# Redesigning a minibinder, step by step

The target is a heme-binding protein from Chloroflexota, possibly a single domain of it.

Target sequence: MSITLSEAQRIMDAAIAKAENLNIKITVSVVDNGGRTIAVNRMDGAIWASTYGSLGKAVGASAFGRPSGVMQARANEPTPSGVAQASGGHMILGQGAVPIIRDGNIEGACGVGGGTSEQDEECATAGVATI

Starting binder: SLEEELKALKKKLENSKDQRQNVANDLQEALASGSQSDAIIAYMQRMYSKFTALIARLEARIKEVEAEIAAQ

Here is the predicted structure of the unmutated complex.
Amino acid sequence: MSITLSEAQRIMDAAIAKAENLNIKITVSVVDNGGRTIAVNRMDGAIWASTYGSLGKAVGASAFGRPSGVMQARANEPTPSGVAQASGGHMILGQGAVPIIRDGNIEGACGVGGGTSEQDEECATAGVATI
Amino acid sequence: SLEEELKALKKKLENSKDQRQNVANDLQEALASGSQSDAIIAYMQRMYSKFTALIARLEARIKEVEAEIAAQ
Repeated sequence: MSITLSEAQRIMDAAIAKAENLNIKITVSVVDNGGRTIAVNRMDGAIWASTYGSLGKAVGASAFGRPSGVMQARANEPTPSGVAQASGGHMILGQGAVPIIRDGNIEGACGVGGGTSEQDEECATAGVATI
Repeated sequence: SLEEELKALKKKLENSKDQRQNVANDLQEALASGSQSDAIIAYMQRMYSKFTALIARLEARIKEVEAEIAAQ
């Protein structure tokens, strides 16, 4: 079962609350188990590039079922690199996203852009912790 | 059938154990590097705990189904 829009909104609200605590402006993206967009929220003042960064990182985390930061460490390996290239620019293997796993199923992912890579990941994990 | 349910449960159990092992490996690497945030470490620990609970639930259900089959 994939996460719902209502659950995605809970995730995004918590990620944005974390960004406010960190005094940063982010875009947060939530995708389903197939990497398809459920919702994207960009805070006022978040850099425009963070829209694409948050979404691509969420796609990466959803596709591999692992934090995109873990995949970043493996980005030079043939299979992760090949999968990202084959996605046609839809997947970003960079730190800042975590998968949503419920009952052993990858139900989606949350990705964040706009802060440092560590801040982005902190916001994404704060969001996913609410479900 | 009960036999089909049992086969599906055993496959899910095997997959869940593999997923937990992947989390354990990722956690070990994160701890060894010393460069990972407390937030992602806590996330990995939470995922490990969730898979542990799922595995226990699957094992219990498998025992129930096996007992039902034996009672036929």

All structures and binding effects described here come from computation, and none has been measured.

## Step 1: K12N/R46Q

Q: The starting binder is our first working design. Its K12, in helix 1, hydrogen-bonds to target N105 and the D103 backbone. Its R46, in helix 2, rests against target A129 and hydrogen-bonds to the I131 backbone. What does K12N/R46Q do?

A: Predicted binding is reduced, and the variant has no reliable placement on the target. Both amides are shorter and uncharged, so they may fail to reach the old partners.

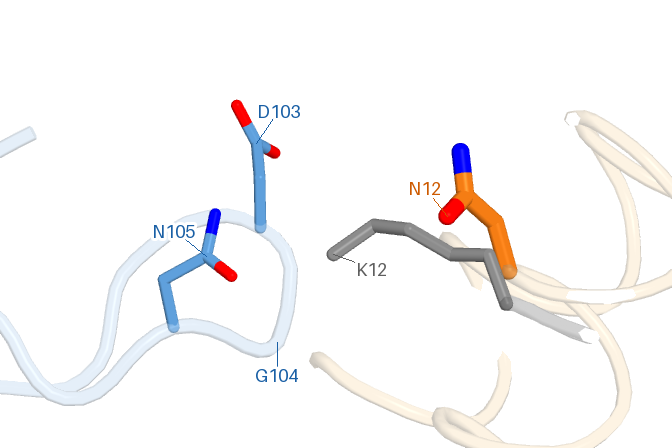
K12N near target D103, G104 and N105, with the old side chain gray, the new one orange and target residues blue. Here and below, any dashes link polar atoms that lie close in one sampled model; only those that persist from model to model count as bonds in the text.

## Step 2: D26A/A39M

Q: Binder D26, in helix 1, forms a salt bridge with target R66 and touches V70. Binder A39, in helix 2, lies against target E122. How does D26A/A39M fare?

A: The pair is predicted to be damaging, with no dependable binding geometry. Alanine cannot pair with arginine's charge, and methionine may be awkwardly large at 39.

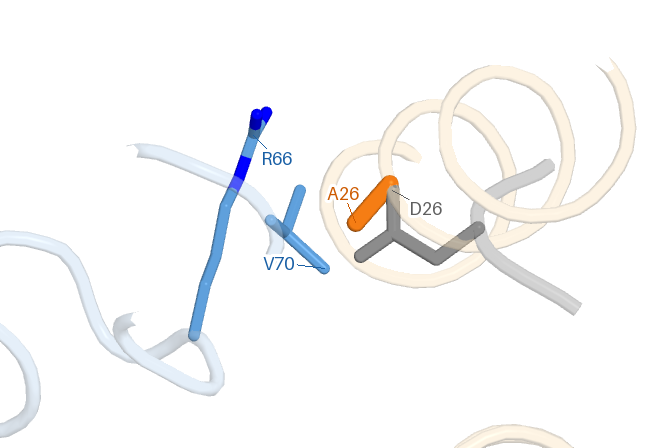
D26A beside target R66 and V70.

## Step 3: A39S/Y43I

Q: Binder Y43, in helix 2, lies against target P67, V98, P99 and T125 and hydrogen-bonds to the P99 backbone. What follows from A39S/Y43I, which also adds a hydroxyl near target E122?

A: The variant is expected to be a weaker binder, and its position is uncertain. Isoleucine lacks tyrosine's broad ring and hydroxyl, a plausible cause, though serine may contribute.

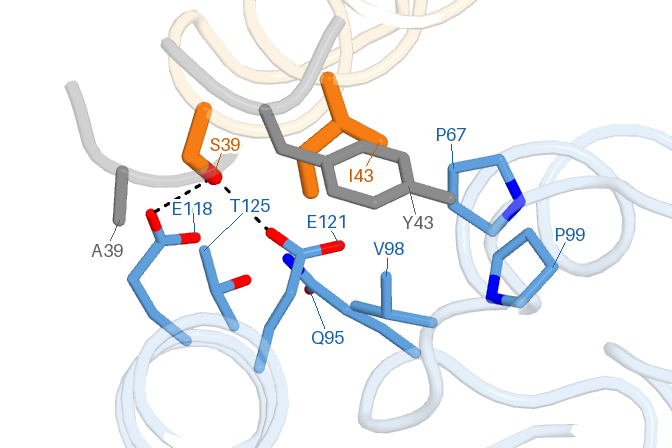
Y43I and A39S among target residues including P67, V98, P99 and T125.

## Step 4: A39Y/F51H

Q: Binder F51, in helix 2, covers target I101 and G104, while binder A39 meets target E122. What happens with A39Y/F51H?

A: Predicted binding falls, and no convincing complex emerges. Histidine is a more polar partner for I101, and tyrosine needs far more room than alanine. Either could matter.

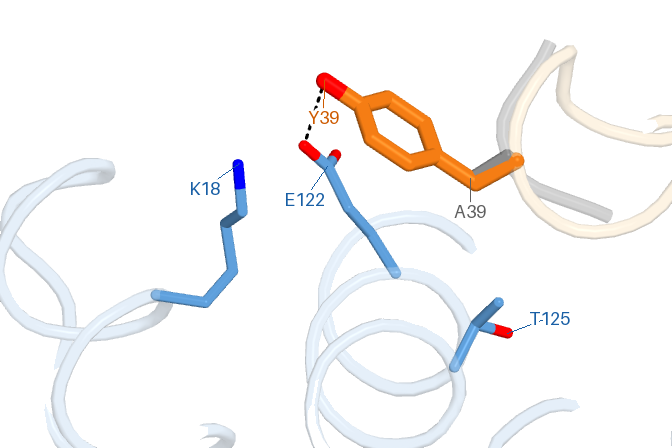
A39Y with target K18, E122 and T125.

## Step 5: Q19H/F51S

Q: Binder Q19, in helix 1, hydrogen-bonds to the backbone of target G104, which binder F51 also contacts along with I101. What is the effect of Q19H/F51S?

A: These swaps are predicted to be damaging, leaving the binder's placement unresolved. Serine probably uncovers the nonpolar I101, and histidine may not reproduce glutamine's hydrogen bond.

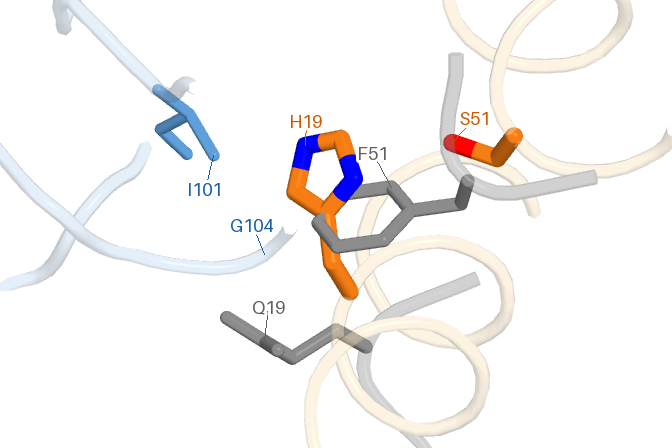
Q19H and F51S near target I101 and G104.

## Step 6: D26I/I40Y

Q: Binder I40, in helix 2, sits against target P67 and E121, and binder D26 pairs with target R66. How does D26I/I40Y compare?

A: It is expected to be a weaker binder, without a trustworthy arrangement on the target. The salt bridge is no longer possible, and a rigid ring may fit poorly at 40.

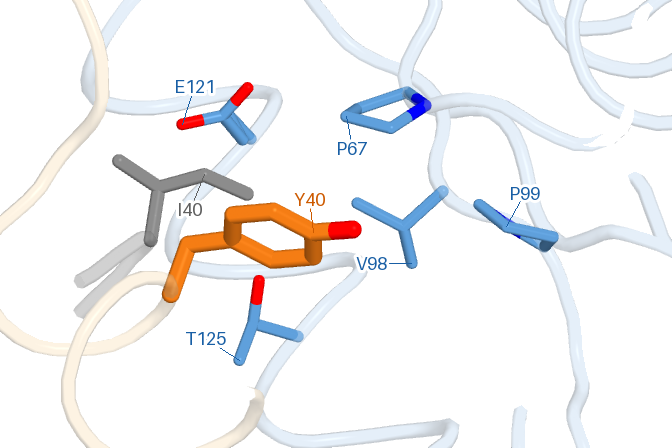
I40Y with target P67, V98, P99, E121 and T125.

## Step 7: N22I/K50Q

Q: Binder N22, in helix 1, has no consistent target contact. Binder K50, in helix 2, only grazes target I101 and I131. What comes of N22I/K50Q?

A: Predicted binding is improved, and this becomes the working design. I22 now leans on target R66, plausibly against the nonpolar stem of the arginine. Q50 merely brushes I101, though shedding a charge near that hydrophobic residue might help. The swaps' separate shares are unknown.

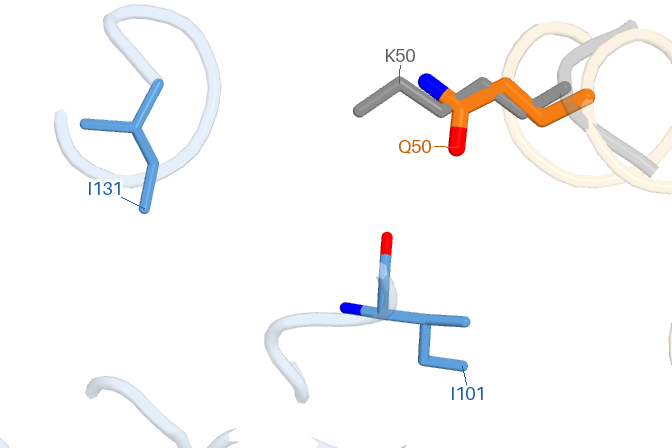
K50Q near target I101 and I131.

## Step 8: K12R/L54V

Q: Binder K12 hydrogen-bonds to target D103 and N105, and binder L54, in helix 2, rests on D103. What does K12R/L54V do to the working design?

A: Predicted binding is sharply reduced, with no credible docking. Arginine keeps the charge but changes the hydrogen-bond geometry, while valine is shorter and less suited to a helix. Similar chemistry may not mean a similar fit.

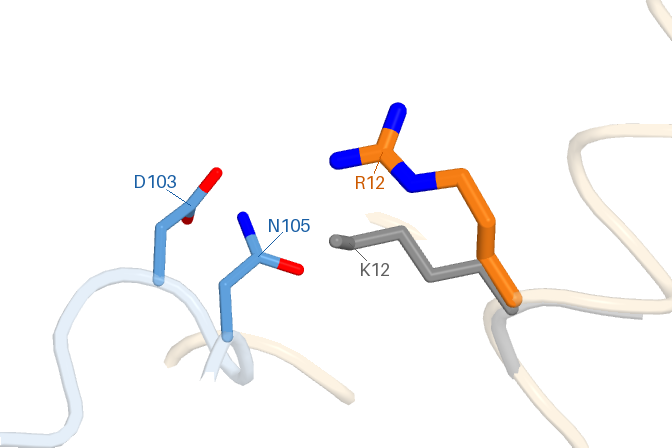
K12R near target D103 and N105, with the variant laid onto the earlier design's pose.

## Step 9: Q50L/R57Y

Q: Binder Q50 lightly touches target I101, and binder R57, in helix 2, forms a salt bridge with target D103. How does Q50L/R57Y fare?

A: The combination is predicted to be very damaging, and no clear binding mode remains. Tyrosine cannot balance the aspartate's charge, and leucine offers no hydrogen bonds to the nearby target loop.

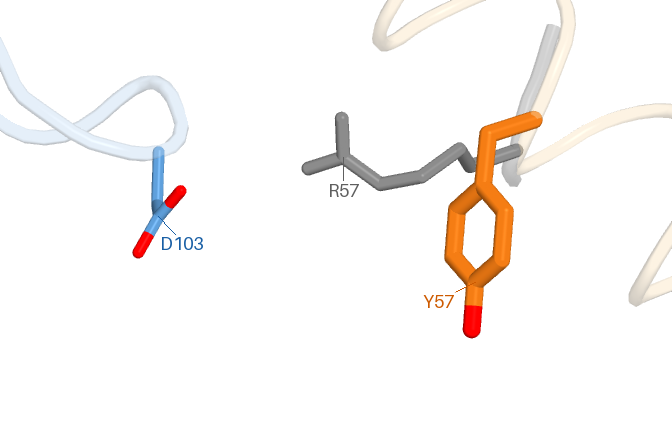
R57Y beside target D103.

## Step 10: R46I/L54Y

Q: In the working design, binder R46 only skims target V128, A129 and I131, while binder L54 contacts target D103. What is the result of R46I/L54Y?

A: The variant is expected to be a much weaker binder, and its placement is unreliable. R46's faint contacts hardly explain so large a loss. Its charge may matter, or tyrosine may crowd the loop around D103.

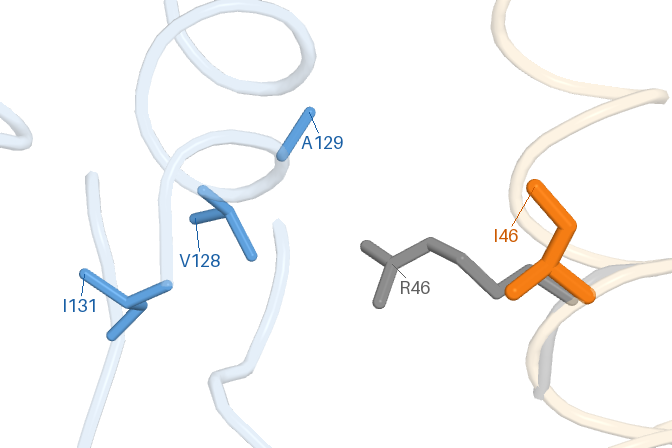
R46I near target V128, A129 and I131, with the variant laid onto the earlier design's pose.

## Step 11: Y43H/R46Q

Q: Binder Y43 spans target P67, V98, P99 and T125 and bonds to the P99 backbone. Binder R46 grazes target V128, A129 and I131. What does Y43H/R46Q bring?

A: Predicted binding drops steeply, with no well-defined complex. Histidine keeps a ring but, like isoleucine earlier, probably cannot match tyrosine's coverage and reach. R46Q may add to the loss.

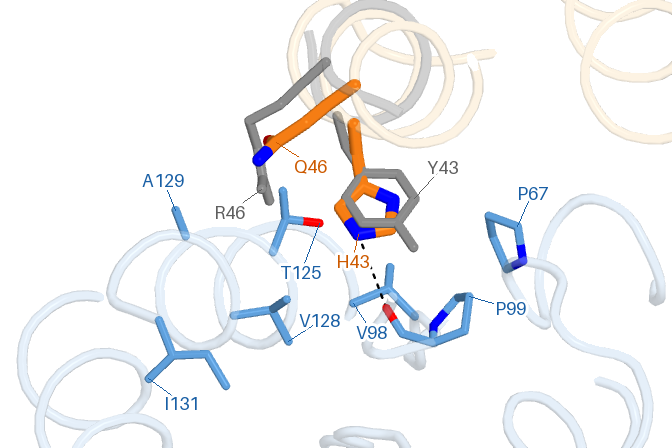
Y43H and R46Q with target residues including V98, P99, A129 and I131.

## Step 12: D26E/I40A

Q: Binder D26 contacts target R66 and V70, and binder I40 contacts target P67 and E121. What happens with D26E/I40A?

A: This pair is predicted to be strongly damaging, and the binder finds no dependable position. Alanine likely leaves a gap beside P67. Glutamate preserves the charge, but its extra length may misalign the salt bridge.

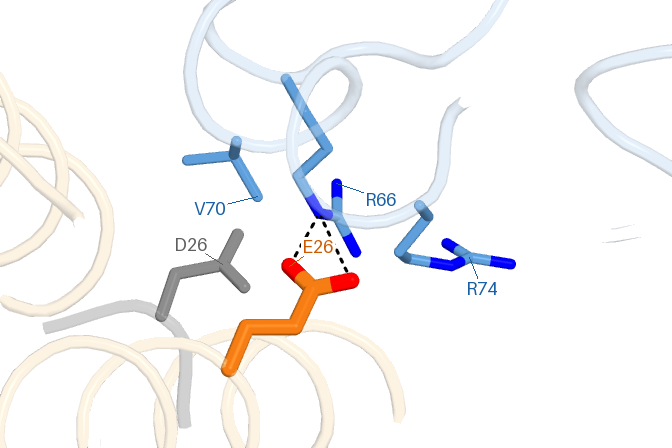
D26E with target R66, V70 and R74.

## Step 13: F51L/R57K

Q: Binder F51 lies on target I101 and G104, and binder R57 pairs with target D103. How does F51L/R57K compare?

A: Predicted binding is reduced, and the docking is uncertain. Leucine stays hydrophobic and lysine stays positive, which suggests that shape matters too: the flat ring, the forked arginine tip, or both.

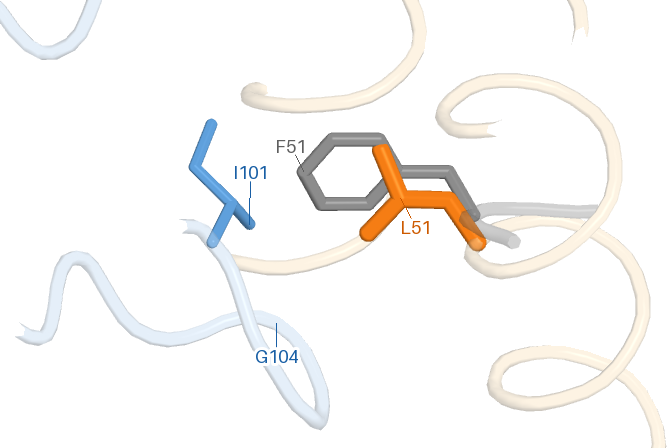
F51L beside target I101 and G104.

## Step 14: F51I/L54I

Q: Binder F51 and L54, a helical turn apart, together contact target I101, D103 and G104. What follows from F51I/L54I?

A: The result is expected to be a far weaker binder, lacking a convincing placement. Isoleucine branches close to the backbone, so these swaps may distort the surface presented to the target loop.

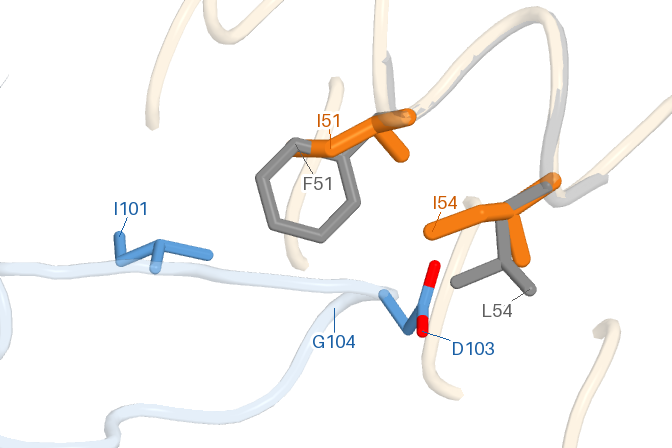
L54I and F51I with target I101, D103 and G104.

## Step 15: E29Y/F51T

Q: Binder E29, in helix 1, initially formed a salt bridge with target R74 but now has only marginal contact. Binder F51 still covers target I101 and G104. What does E29Y/F51T do?

A: It is predicted to be damaging, with no reliable geometry. Every replacement of F51 has been part of a predicted loss, suggesting that its ring matters, although each came with another swap.

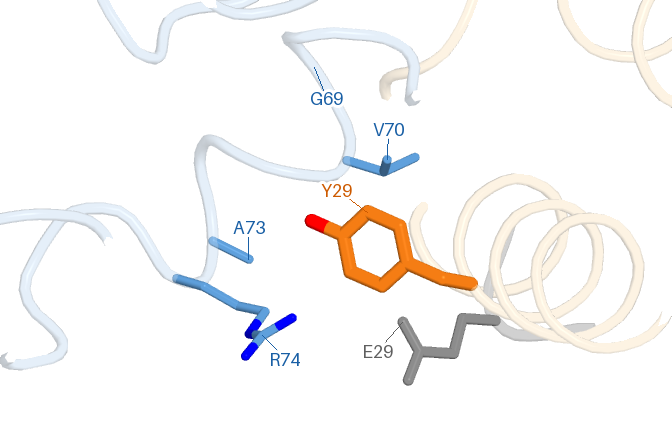
E29Y near target G69, V70, A73 and R74.

## Step 16: Q36W/I40L

Q: Binder Q36, in the loop between the helices, just brushes target Q95 and E121. Binder I40 rests on target P67 and E121. What is the effect of Q36W/I40L?

A: Predicted binding is greatly improved, and both swaps join the working design. W36 lies against target P67 and V70, while L40 keeps the old contacts and adds V98 and T125. Together they probably bury this largely nonpolar patch more fully.

Binder Y43 shifts too. It gives up packing against target P67 and P99, but gains V128, A129 and a hydrogen bond to the I101 backbone. Binder K12 loses its bond to the target D103 backbone.

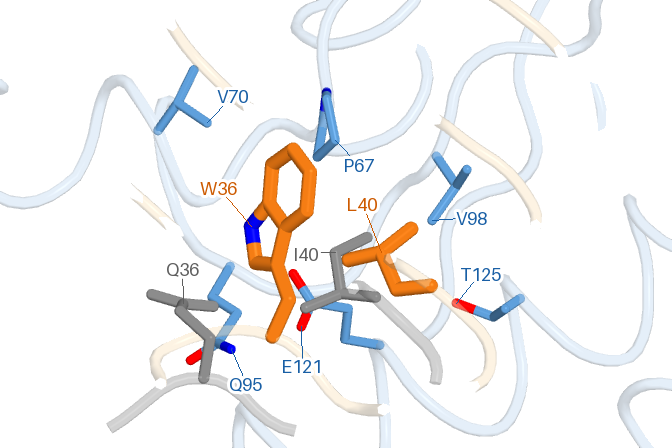
I40L and Q36W with target P67, V70, Q95, V98, E121 and T125.

## Step 17: S35H/A39L

Q: Binder S35, in the loop, grazes target E121, and binder A39 now only skims target T125. How does S35H/A39L fare?

A: The variant is expected to be a weaker binder. H35 makes no lasting contact, while L39 presses on target T125 and A126, and binder R57 regains its salt bridge with target D103. However, binder Y43 loses its bond to the target I101 backbone, and binder M47 loses target P99 and I106. Bulk at 39 may nudge helix 2 out of place.

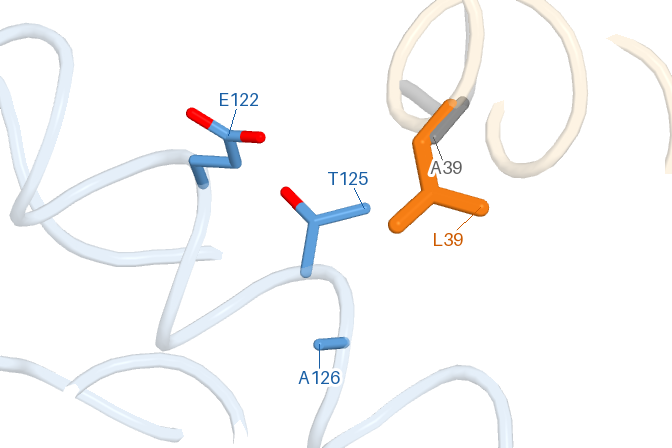
A39L with target E122, T125 and A126.

## Step 18: L54K/K63A

Q: Binder L54 now lies against target G104. Binder K63, further along helix 2, has no regular target contact. What comes of L54K/K63A?

A: The pair is predicted to be advantageous and is carried forward. K54 still rests on target G104 and adds hydrogen bonds to its backbone and to N105, while binder K12 loses its N105 bond. A63 stays out of contact. Lysine's flexible stem and polar tip plausibly suit this loop, though its effect is not isolated.

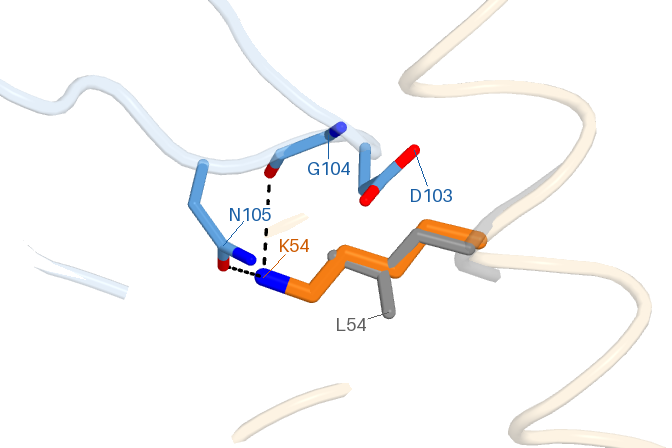
L54K with target D103, G104 and N105.

## What this target wants from a binder

The best design carries N22I/Q36W/I40L/K50Q/L54K/K63A. It is expected to be a much stronger binder than the start, and its interface is modelled with confidence.

Final binder: SLEEELKALKKKLENSKDQRQIVANDLQEALASGSWSDALIAYMQRMYSQFTAKIARLEARIAEVEAEIAAQ

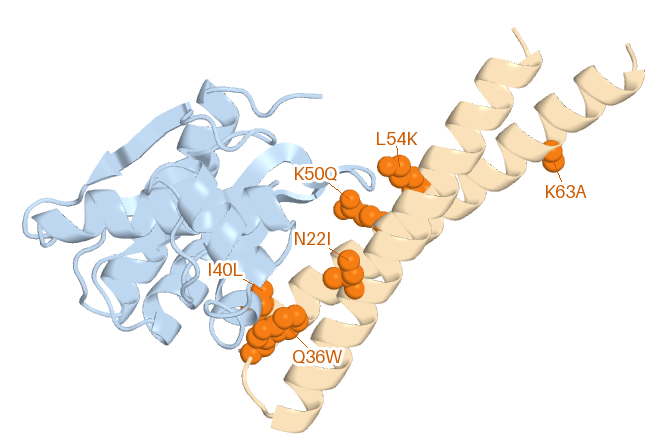
The whole final complex, with the target pale blue, the binder pale orange and side chains that differ from the start as orange spheres.

The predictions favor a hydrophobic center. Binder W36 and M44 cover target P67, L40 meets target V98 and T125, and M47 and F51 cover target I101. Tyrosine suits binder position 43, combining packing with hydrogen bonds to the target backbone at P99 and I101.

Around the edges, they favor long polar side chains. Binder Q50, K54 and R57 hydrogen-bond to the target loop from D103 to N105, and binder R46 to the target I131 backbone. Target R66 takes a salt bridge from binder D26 and nonpolar contact from binder I22.

They disfavor replacing binder D26, Y43, R46, F51 or R57, enlarging A39, putting alanine or tyrosine at 40, and putting valine, isoleucine or tyrosine at 54. Because all swaps came in pairs, these preferences remain inferences about the individual positions.